Biochemist: The target is an antibiotic biosynthesis monooxygenase family protein from Streptacidiphilus: MTAVDSAADAGLVRVLLRMEVRPGTEADFEQTWLEIGRRIAEQPANLGQQLVRSTTDPHVYFVVTDWADETSFRTFELSAPHQENRAALNRFRVAGEMTVTRLVHRLEVAS

The starting binder is a nanobody: QVQLVESGGGLAKPGGSLRLSCVATGTRGSINVAGWYRQAPGKDRELVAEINLGRITNYADSVKGRFTISRDDAKNAVYLQMSDLKSEDTAVYYCNIELVRYYNEVYRFRGYWGQGTRVTVSS

Predicted structure:
């Protein structure tokens, strides 16, 4: 059984965000993130979102968001609704790093 | 080394005004999101006002129409204009600034808190 490269996803934009979350606020942060994520999912150019938690540092999270193209992401990033989203998360965030990437390959295991 | 320099607190009478200032120094970063929080004796710290990069503001219901938050990006400063002050506004006010900078092709964010500025409103 070999993995399948999904050529249909080539060129999509994947935003990688690492966040250090204030100790003791993790559950509230996760709930708030989920509420915001549901609103972001209404954007036609948003192709998916994931919130993952470090297995070795329980205060560190990563957000992975996929967008059809970089222009759509940048337009959303600068929008007033997204600025409100960032403000709502600010009280949880100690520090963070963001990198914008482009998908080159995705191998999926056929079921 | 980043420092938040707070000023503008003090004693005021009911109906009076104060202007709080918070300036981020020791950094090449710029303000992403900034705000003011307050903590009254025996109460939890609460958000008073915040302003983001797009100048969208959020205010606690108890201060709407009386307080105005603003920012000066050239000075890396955030301000809280407090008008029509009431005794329930008595608290220690804390500046919170999230700074962002672009470094090694990565945007990096870090939040900082001021030491607090006392505001007392009494007749």

Where do they meet?

Structural biologist: Numbering each chain sequentially, the binder's CDR3 pairs backbone to backbone with the target strand from Val94 to Met98, while CDR2 rests against the target's helical Ala80 and Gln83. Every structure and binding effect here is computed, not measured.

Biochemist: Is Glu98Lys + Phe109Pro in the binder an upgrade or a downgrade?

Structural biologist: A large predicted downgrade, so the starting design stays. Glu98 originally forms a salt bridge with target Arg93, while Phe109 contacts target Leu17 and hydrogen-bonds to the target's Gly96 backbone. The variant cannot be placed reliably, but charge reversal and proline's missing backbone NH could both hurt.

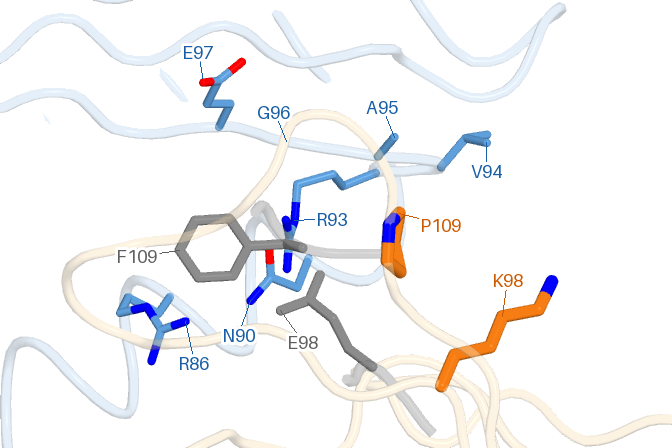
Phe109Pro and Glu98Lys near target Arg93 and Gly96, with old side chains gray, new ones orange and target residues blue. These views use one predicted model apiece and draw its polar contacts as dashes; the text goes by what most predictions agree on, which may be fewer bonds.

Biochemist: Is Arg108Lys + Gly111Ile a stronger binder or a weaker one?

Structural biologist: Much stronger in the prediction, making it the best design so far. Ile111 keeps glycine's backbone bond to target Val94 and adds packing against target Asn90, Arg93 and Val94. Lys108 still touches target Glu97, here without arginine's salt bridge. Binder Val33 and Tyr37 also gain helix contacts, so better packing probably explains the gain.

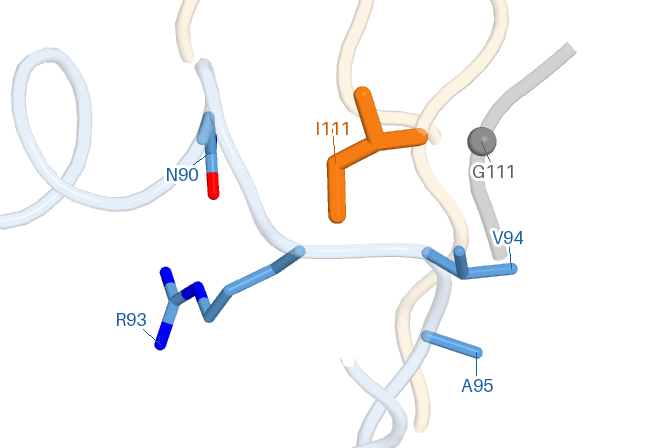
Gly111Ile beside target Asn90, Arg93 and Val94.

Biochemist: What happens to binding on adding Asn52Phe + Val106Ile?

Structural biologist: It is predicted to rise, and both substitutions carry forward. In CDR2, Asn52 touches target Gln83, whereas the phenylalanine ring also reaches target Glu84. Ile106 only grazes target Glu97, where valine sat more firmly, so broader helix coverage seems the likelier cause.

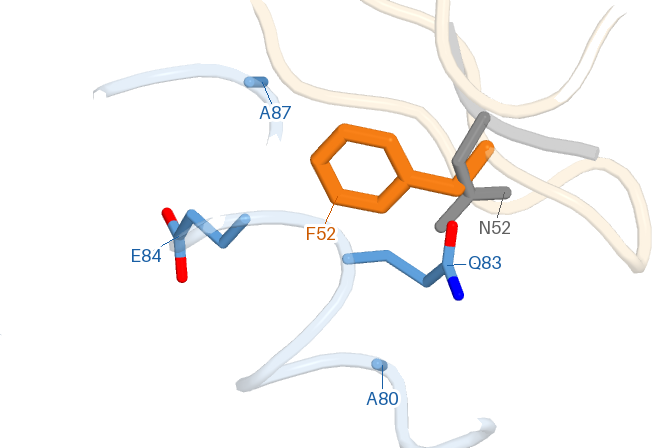
Asn52Phe beside target Gln83 and Glu84.

Biochemist: Is Tyr102Val + Tyr107Phe + Arg110Lys + Ile111Thr an upgrade or a downgrade?

Structural biologist: A steep computed downgrade. Thr111 hydrogen-bonds to the target's Arg93 backbone but gives up isoleucine's packing against target Asn90 and Arg93. Lys110 loosens contact with target Val94 and Ala95. Position 102 makes no lasting contact and 107 keeps its own, which points toward lost packing at 110 and 111.

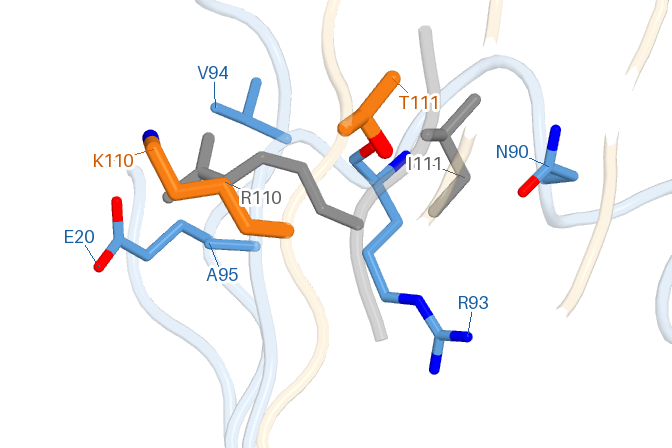
Ile111Thr and Arg110Lys near target Asn90, Arg93, Val94 and Ala95.

Biochemist: Is Phe52Arg + Phe109Tyr stronger or weaker than the best design so far?

Structural biologist: Far weaker, as modelled. Arg52 trades ring packing for a salt bridge with target Glu84. Tyr109 still touches target Leu17 but loses target Arg93, Ala95 and the backbone bond to Gly96. Its hydroxyl may fit poorly, though either substitution could be responsible.

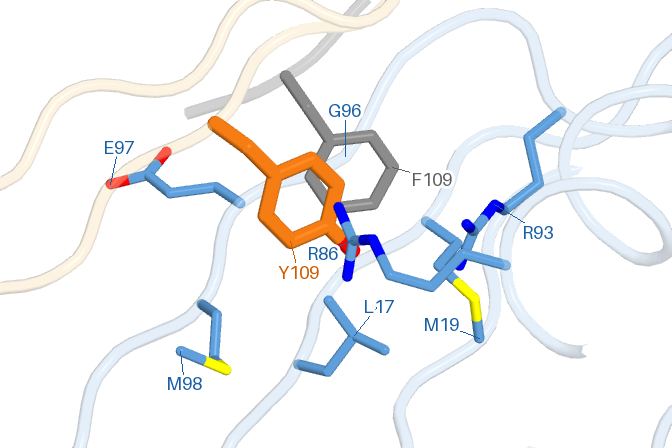
Phe109Tyr among target Leu17, Arg93 and Gly96.

Biochemist: What happens with Arg28Thr + Val33Ile + Leu53Pro + Asn58Lys?

Structural biologist: Predicted binding stays about level, so none is kept. In CDR1, Ile33 exchanges valine's contact with target Gln83 for Arg86, retaining Ala87. Position 53 only brushes the target either way, and 28 and 58 make no lasting contact.

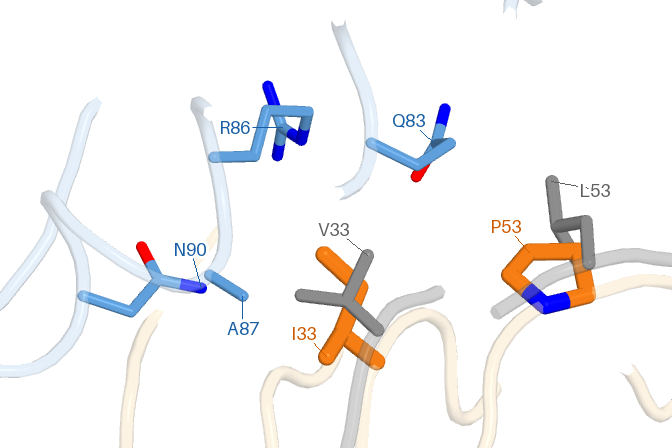
Val33Ile and Leu53Pro near target Gln83, Arg86 and Ala87.

Biochemist: Upgrade or downgrade for Ser30Asp + Leu53Pro + Tyr107Phe + Lys108Arg?

Structural biologist: A predicted downgrade, which the contacts explain poorly. Position 107 keeps its hold on target Met98, and here both lysine and arginine at 108 pair with target Glu97. Position 30 stays off the interface, while Pro53 loses only a faint touch on target Gln83.

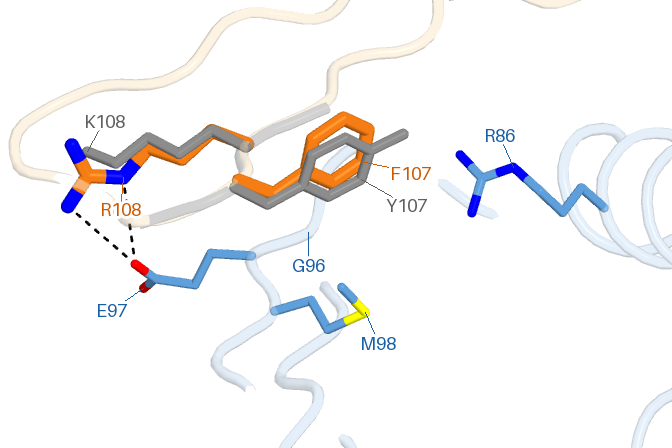
Tyr107Phe and Lys108Arg beside target Glu97 and Met98.

Biochemist: Does Phe52Ile + Glu98Pro make a stronger or weaker binder?

Structural biologist: A much weaker one, by prediction. Ile52 keeps phenylalanine's partners, but Pro98 merely rests against target Asn90, where glutamate offers a hydrogen bond plus salt bridges to target Arg86 and Arg93. Binder Phe109 also leaves target Leu17, suggesting that proline disturbs CDR3 besides removing a complementary charge.

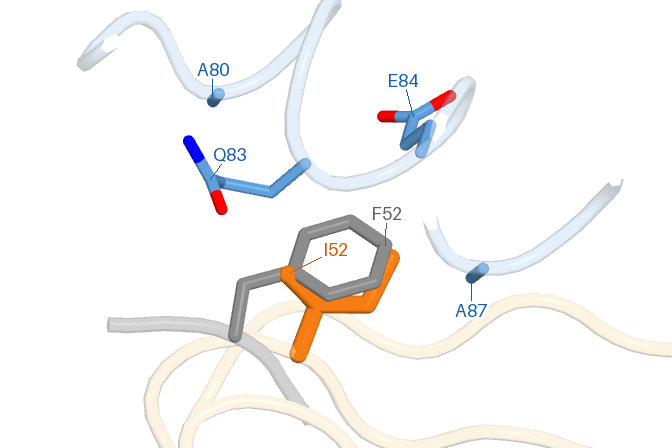
Phe52Ile beside target Gln83 and Glu84.

Biochemist: How does binding respond to Val100Ile + Phe109Asn?

Structural biologist: It is expected to fall sharply, and no reliable placement emerges. Val100 only skims target Arg86, whereas Phe109 nestles among target Leu17, Arg93, Ala95 and Gly96. A small, polar asparagine probably cannot replace that ring.

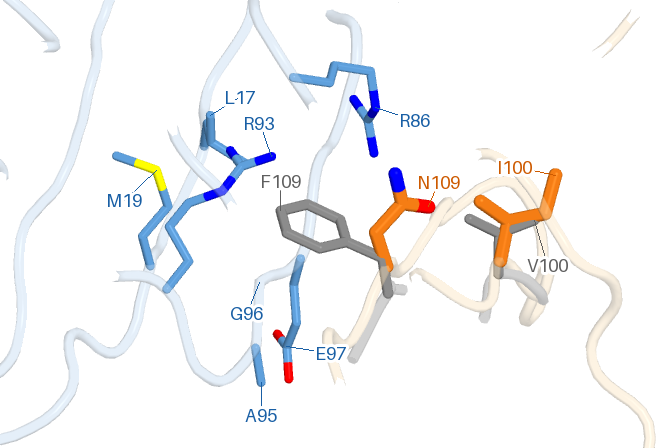
Phe109Asn and Val100Ile overlaid on the earlier design's pose, near target Leu17, Arg86 and Gly96.

Biochemist: Is Phe52Tyr + Ile56Trp an upgrade or a downgrade?

Structural biologist: Neither; a sideways move in the prediction, and not retained. Tyr52 covers target Gln83 and Glu84 as phenylalanine does, and Trp56 takes over isoleucine's contact with target Ala80. This patch seems to accept extra bulk without rewarding it.

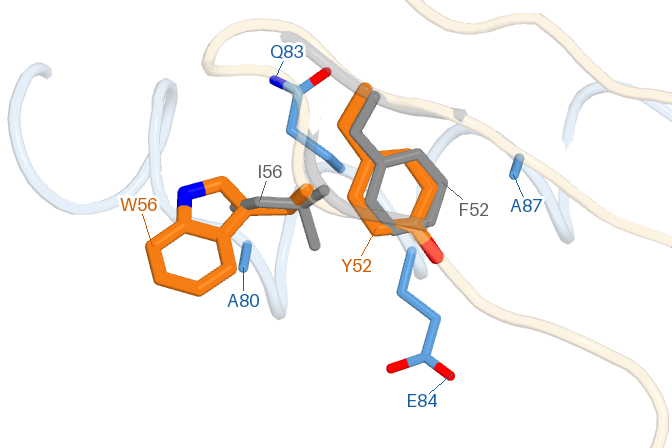
Phe52Tyr and Ile56Trp beside target Ala80, Gln83 and Glu84.

Biochemist: Is Gly29Asp + Val33Ile stronger or weaker?

Structural biologist: Neither; its computed binding is roughly equivalent. Position 29 stays clear of the target, and Ile33 again swaps target Gln83 for Arg86, apparently an even trade.

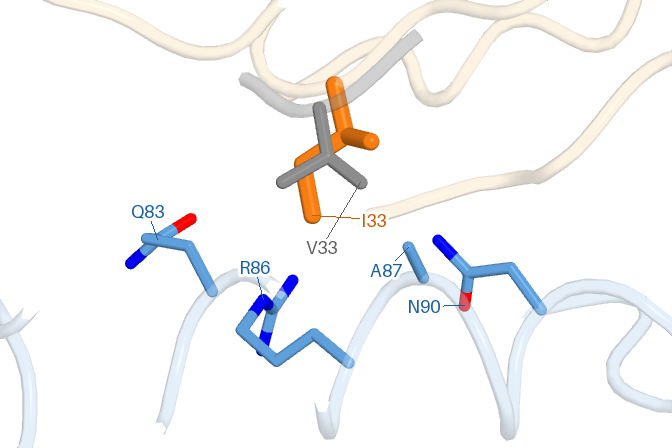
Val33Ile near target Gln83, Arg86 and Ala87.

Biochemist: What happens with Asn32Gly + Val33Ile?

Structural biologist: Modelled binding hardly moves, so the best design so far stands. Gly32 drops asparagine's glancing contacts, while Ile33 adds target Arg86 to Gln83 and Ala87. As in the previous design, binder Glu98 loses its salt bridge to target Arg93 without evident cost.

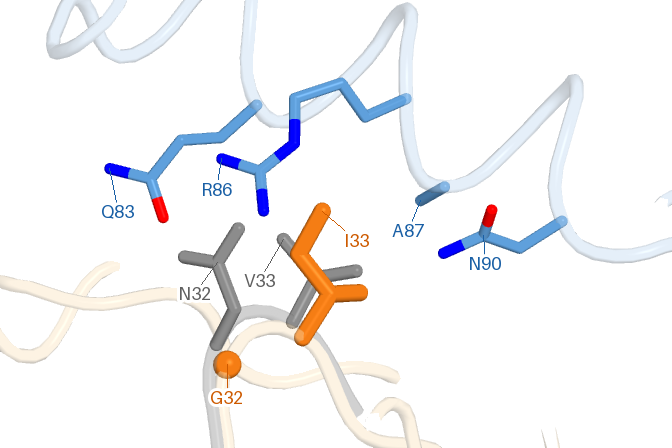
Val33Ile and Asn32Gly near target Gln83, Arg86 and Ala87.

Biochemist: Would Phe52Pro + Ile56Leu be an upgrade or a downgrade?

Structural biologist: A predicted downgrade. Pro52 keeps target Gln83 but loses Glu84, and Leu56 slips off target Ala80. Binder Asn32 gains a hydrogen bond to target Gln83, seemingly too little to offset the thinner helix packing.

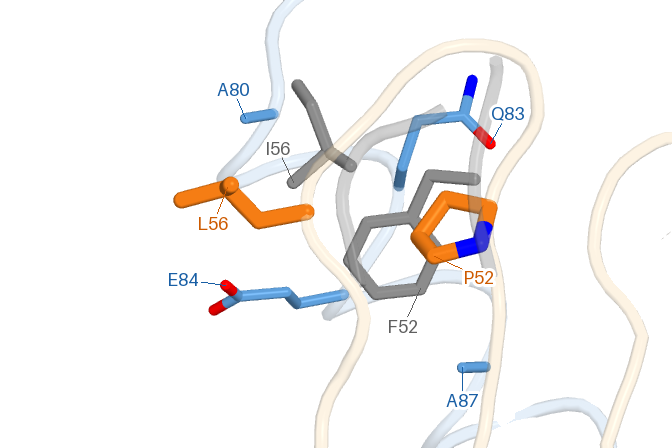
Phe52Pro and Ile56Leu near target Ala80, Gln83 and Glu84.

Biochemist: Which describes Asn96Arg + Lys108Arg, stronger or weaker?

Structural biologist: Far weaker, as computed. Position 108 keeps its salt bridge to target Glu97. Arg96 presses against target Asn90 and bonds to its backbone, where asparagine hardly reaches, but binder Val33 and Tyr37 lose their helix contacts. The long, positive side chain may displace them from this arginine-rich surface.

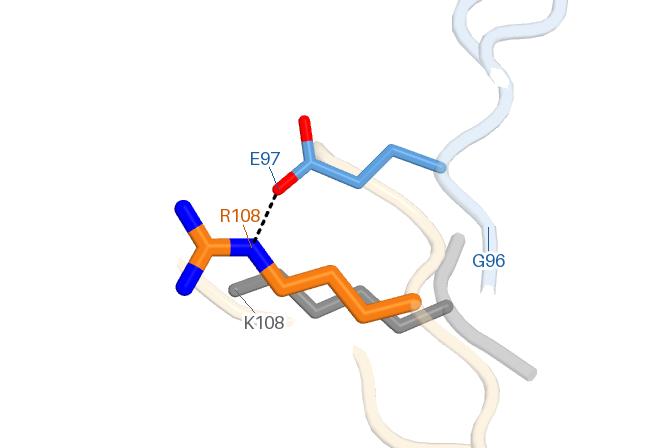
Lys108Arg beside target Gly96 and Glu97.

Biochemist: What happens to binding with Ile31Leu + Asn58Lys + Glu105Gly + Lys108Arg?

Structural biologist: It is predicted to rise, and all four carry forward. The contacts do not reveal why: positions 31, 58 and 105 have no stable target partner before or after, and Arg108 pairs with target Glu97 as lysine does. Lys108Arg also appears in losing designs, so it cannot simply take the credit.

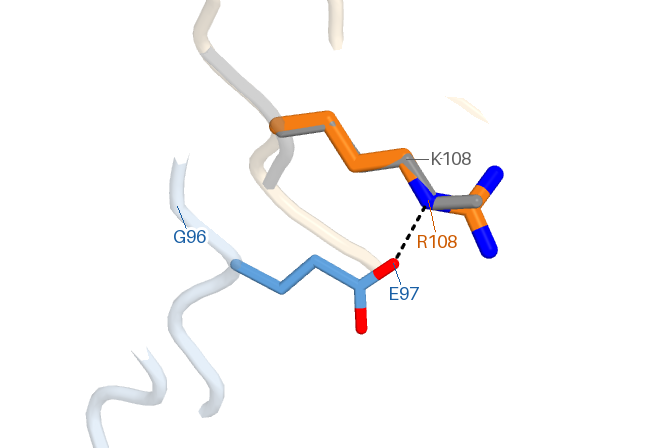
Lys108Arg near target Gly96 and Glu97.

Biochemist: Is Val33Ile + Tyr107Phe an upgrade or a downgrade on that?

Structural biologist: Neither; predicted binding is similar, and the pair is not kept. Ile33 retains target Arg86 and Ala87 but loses Gln83. Phe107 preserves tyrosine's packing and backbone bond with target Met98, suggesting that the hydroxyl is dispensable.

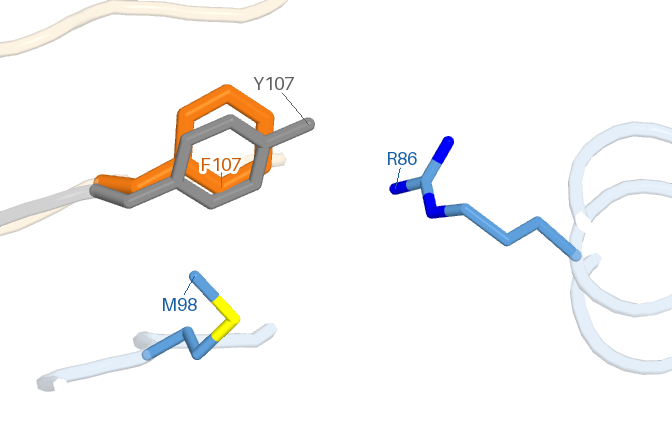
Tyr107Phe near target Arg86 and Met98.

Biochemist: Which design is best overall?

Structural biologist: The one carrying Ile31Leu + Asn52Phe + Asn58Lys + Glu105Gly + Val106Ile + Gly111Ile, with the original Arg108 restored. Its interface is confidently modelled, and its predicted binding far exceeds the starting design's: QVQLVESGGGLAKPGGSLRLSCVATGTRGSLNVAGWYRQAPGKDRELVAEIFLGRITKYADSVKGRFTISRDDAKNAVYLQMSDLKSEDTAVYYCNIELVRYYNGIYRFRIYWGQGTRVTVSS

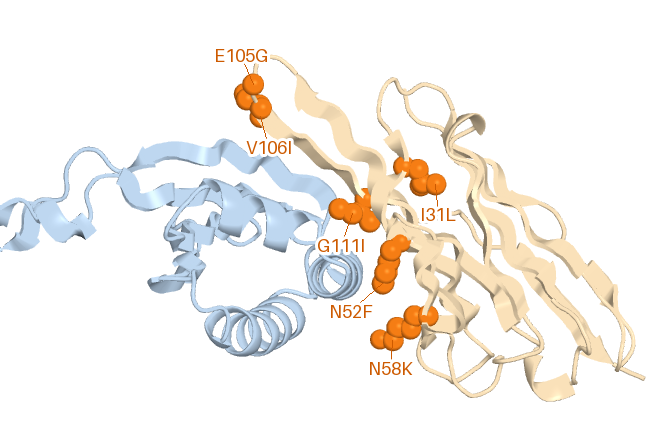
The whole final complex, with the target pale blue, the binder pale orange and side chains that differ from the start as orange spheres.

Biochemist: What does this target want from a binder?

Structural biologist: The predictions favor a CDR3 whose positions 107, 109 and 111 pair with the backbone of target Met98, Gly96 and Val94. Because substitutions come in groups, side-chain preferences are inferences: an aromatic ring at 107, a positive charge at 108 facing target Glu97, phenylalanine at 109 against target Leu17, and hydrophobic isoleucine at 111.

Along the target's helical surface, they favor phenylalanine or tyrosine at binder position 52, valine or isoleucine at 33, isoleucine or tryptophan at 56, and glutamate at 98 near target Arg86 and Asn90. They disfavor designs with proline at 52, 98 or 109, more polar replacements at 109 or 111, or positive charges at 52, 96 or 98. A new hydrogen bond or salt bridge does not appear to repay lost packing here.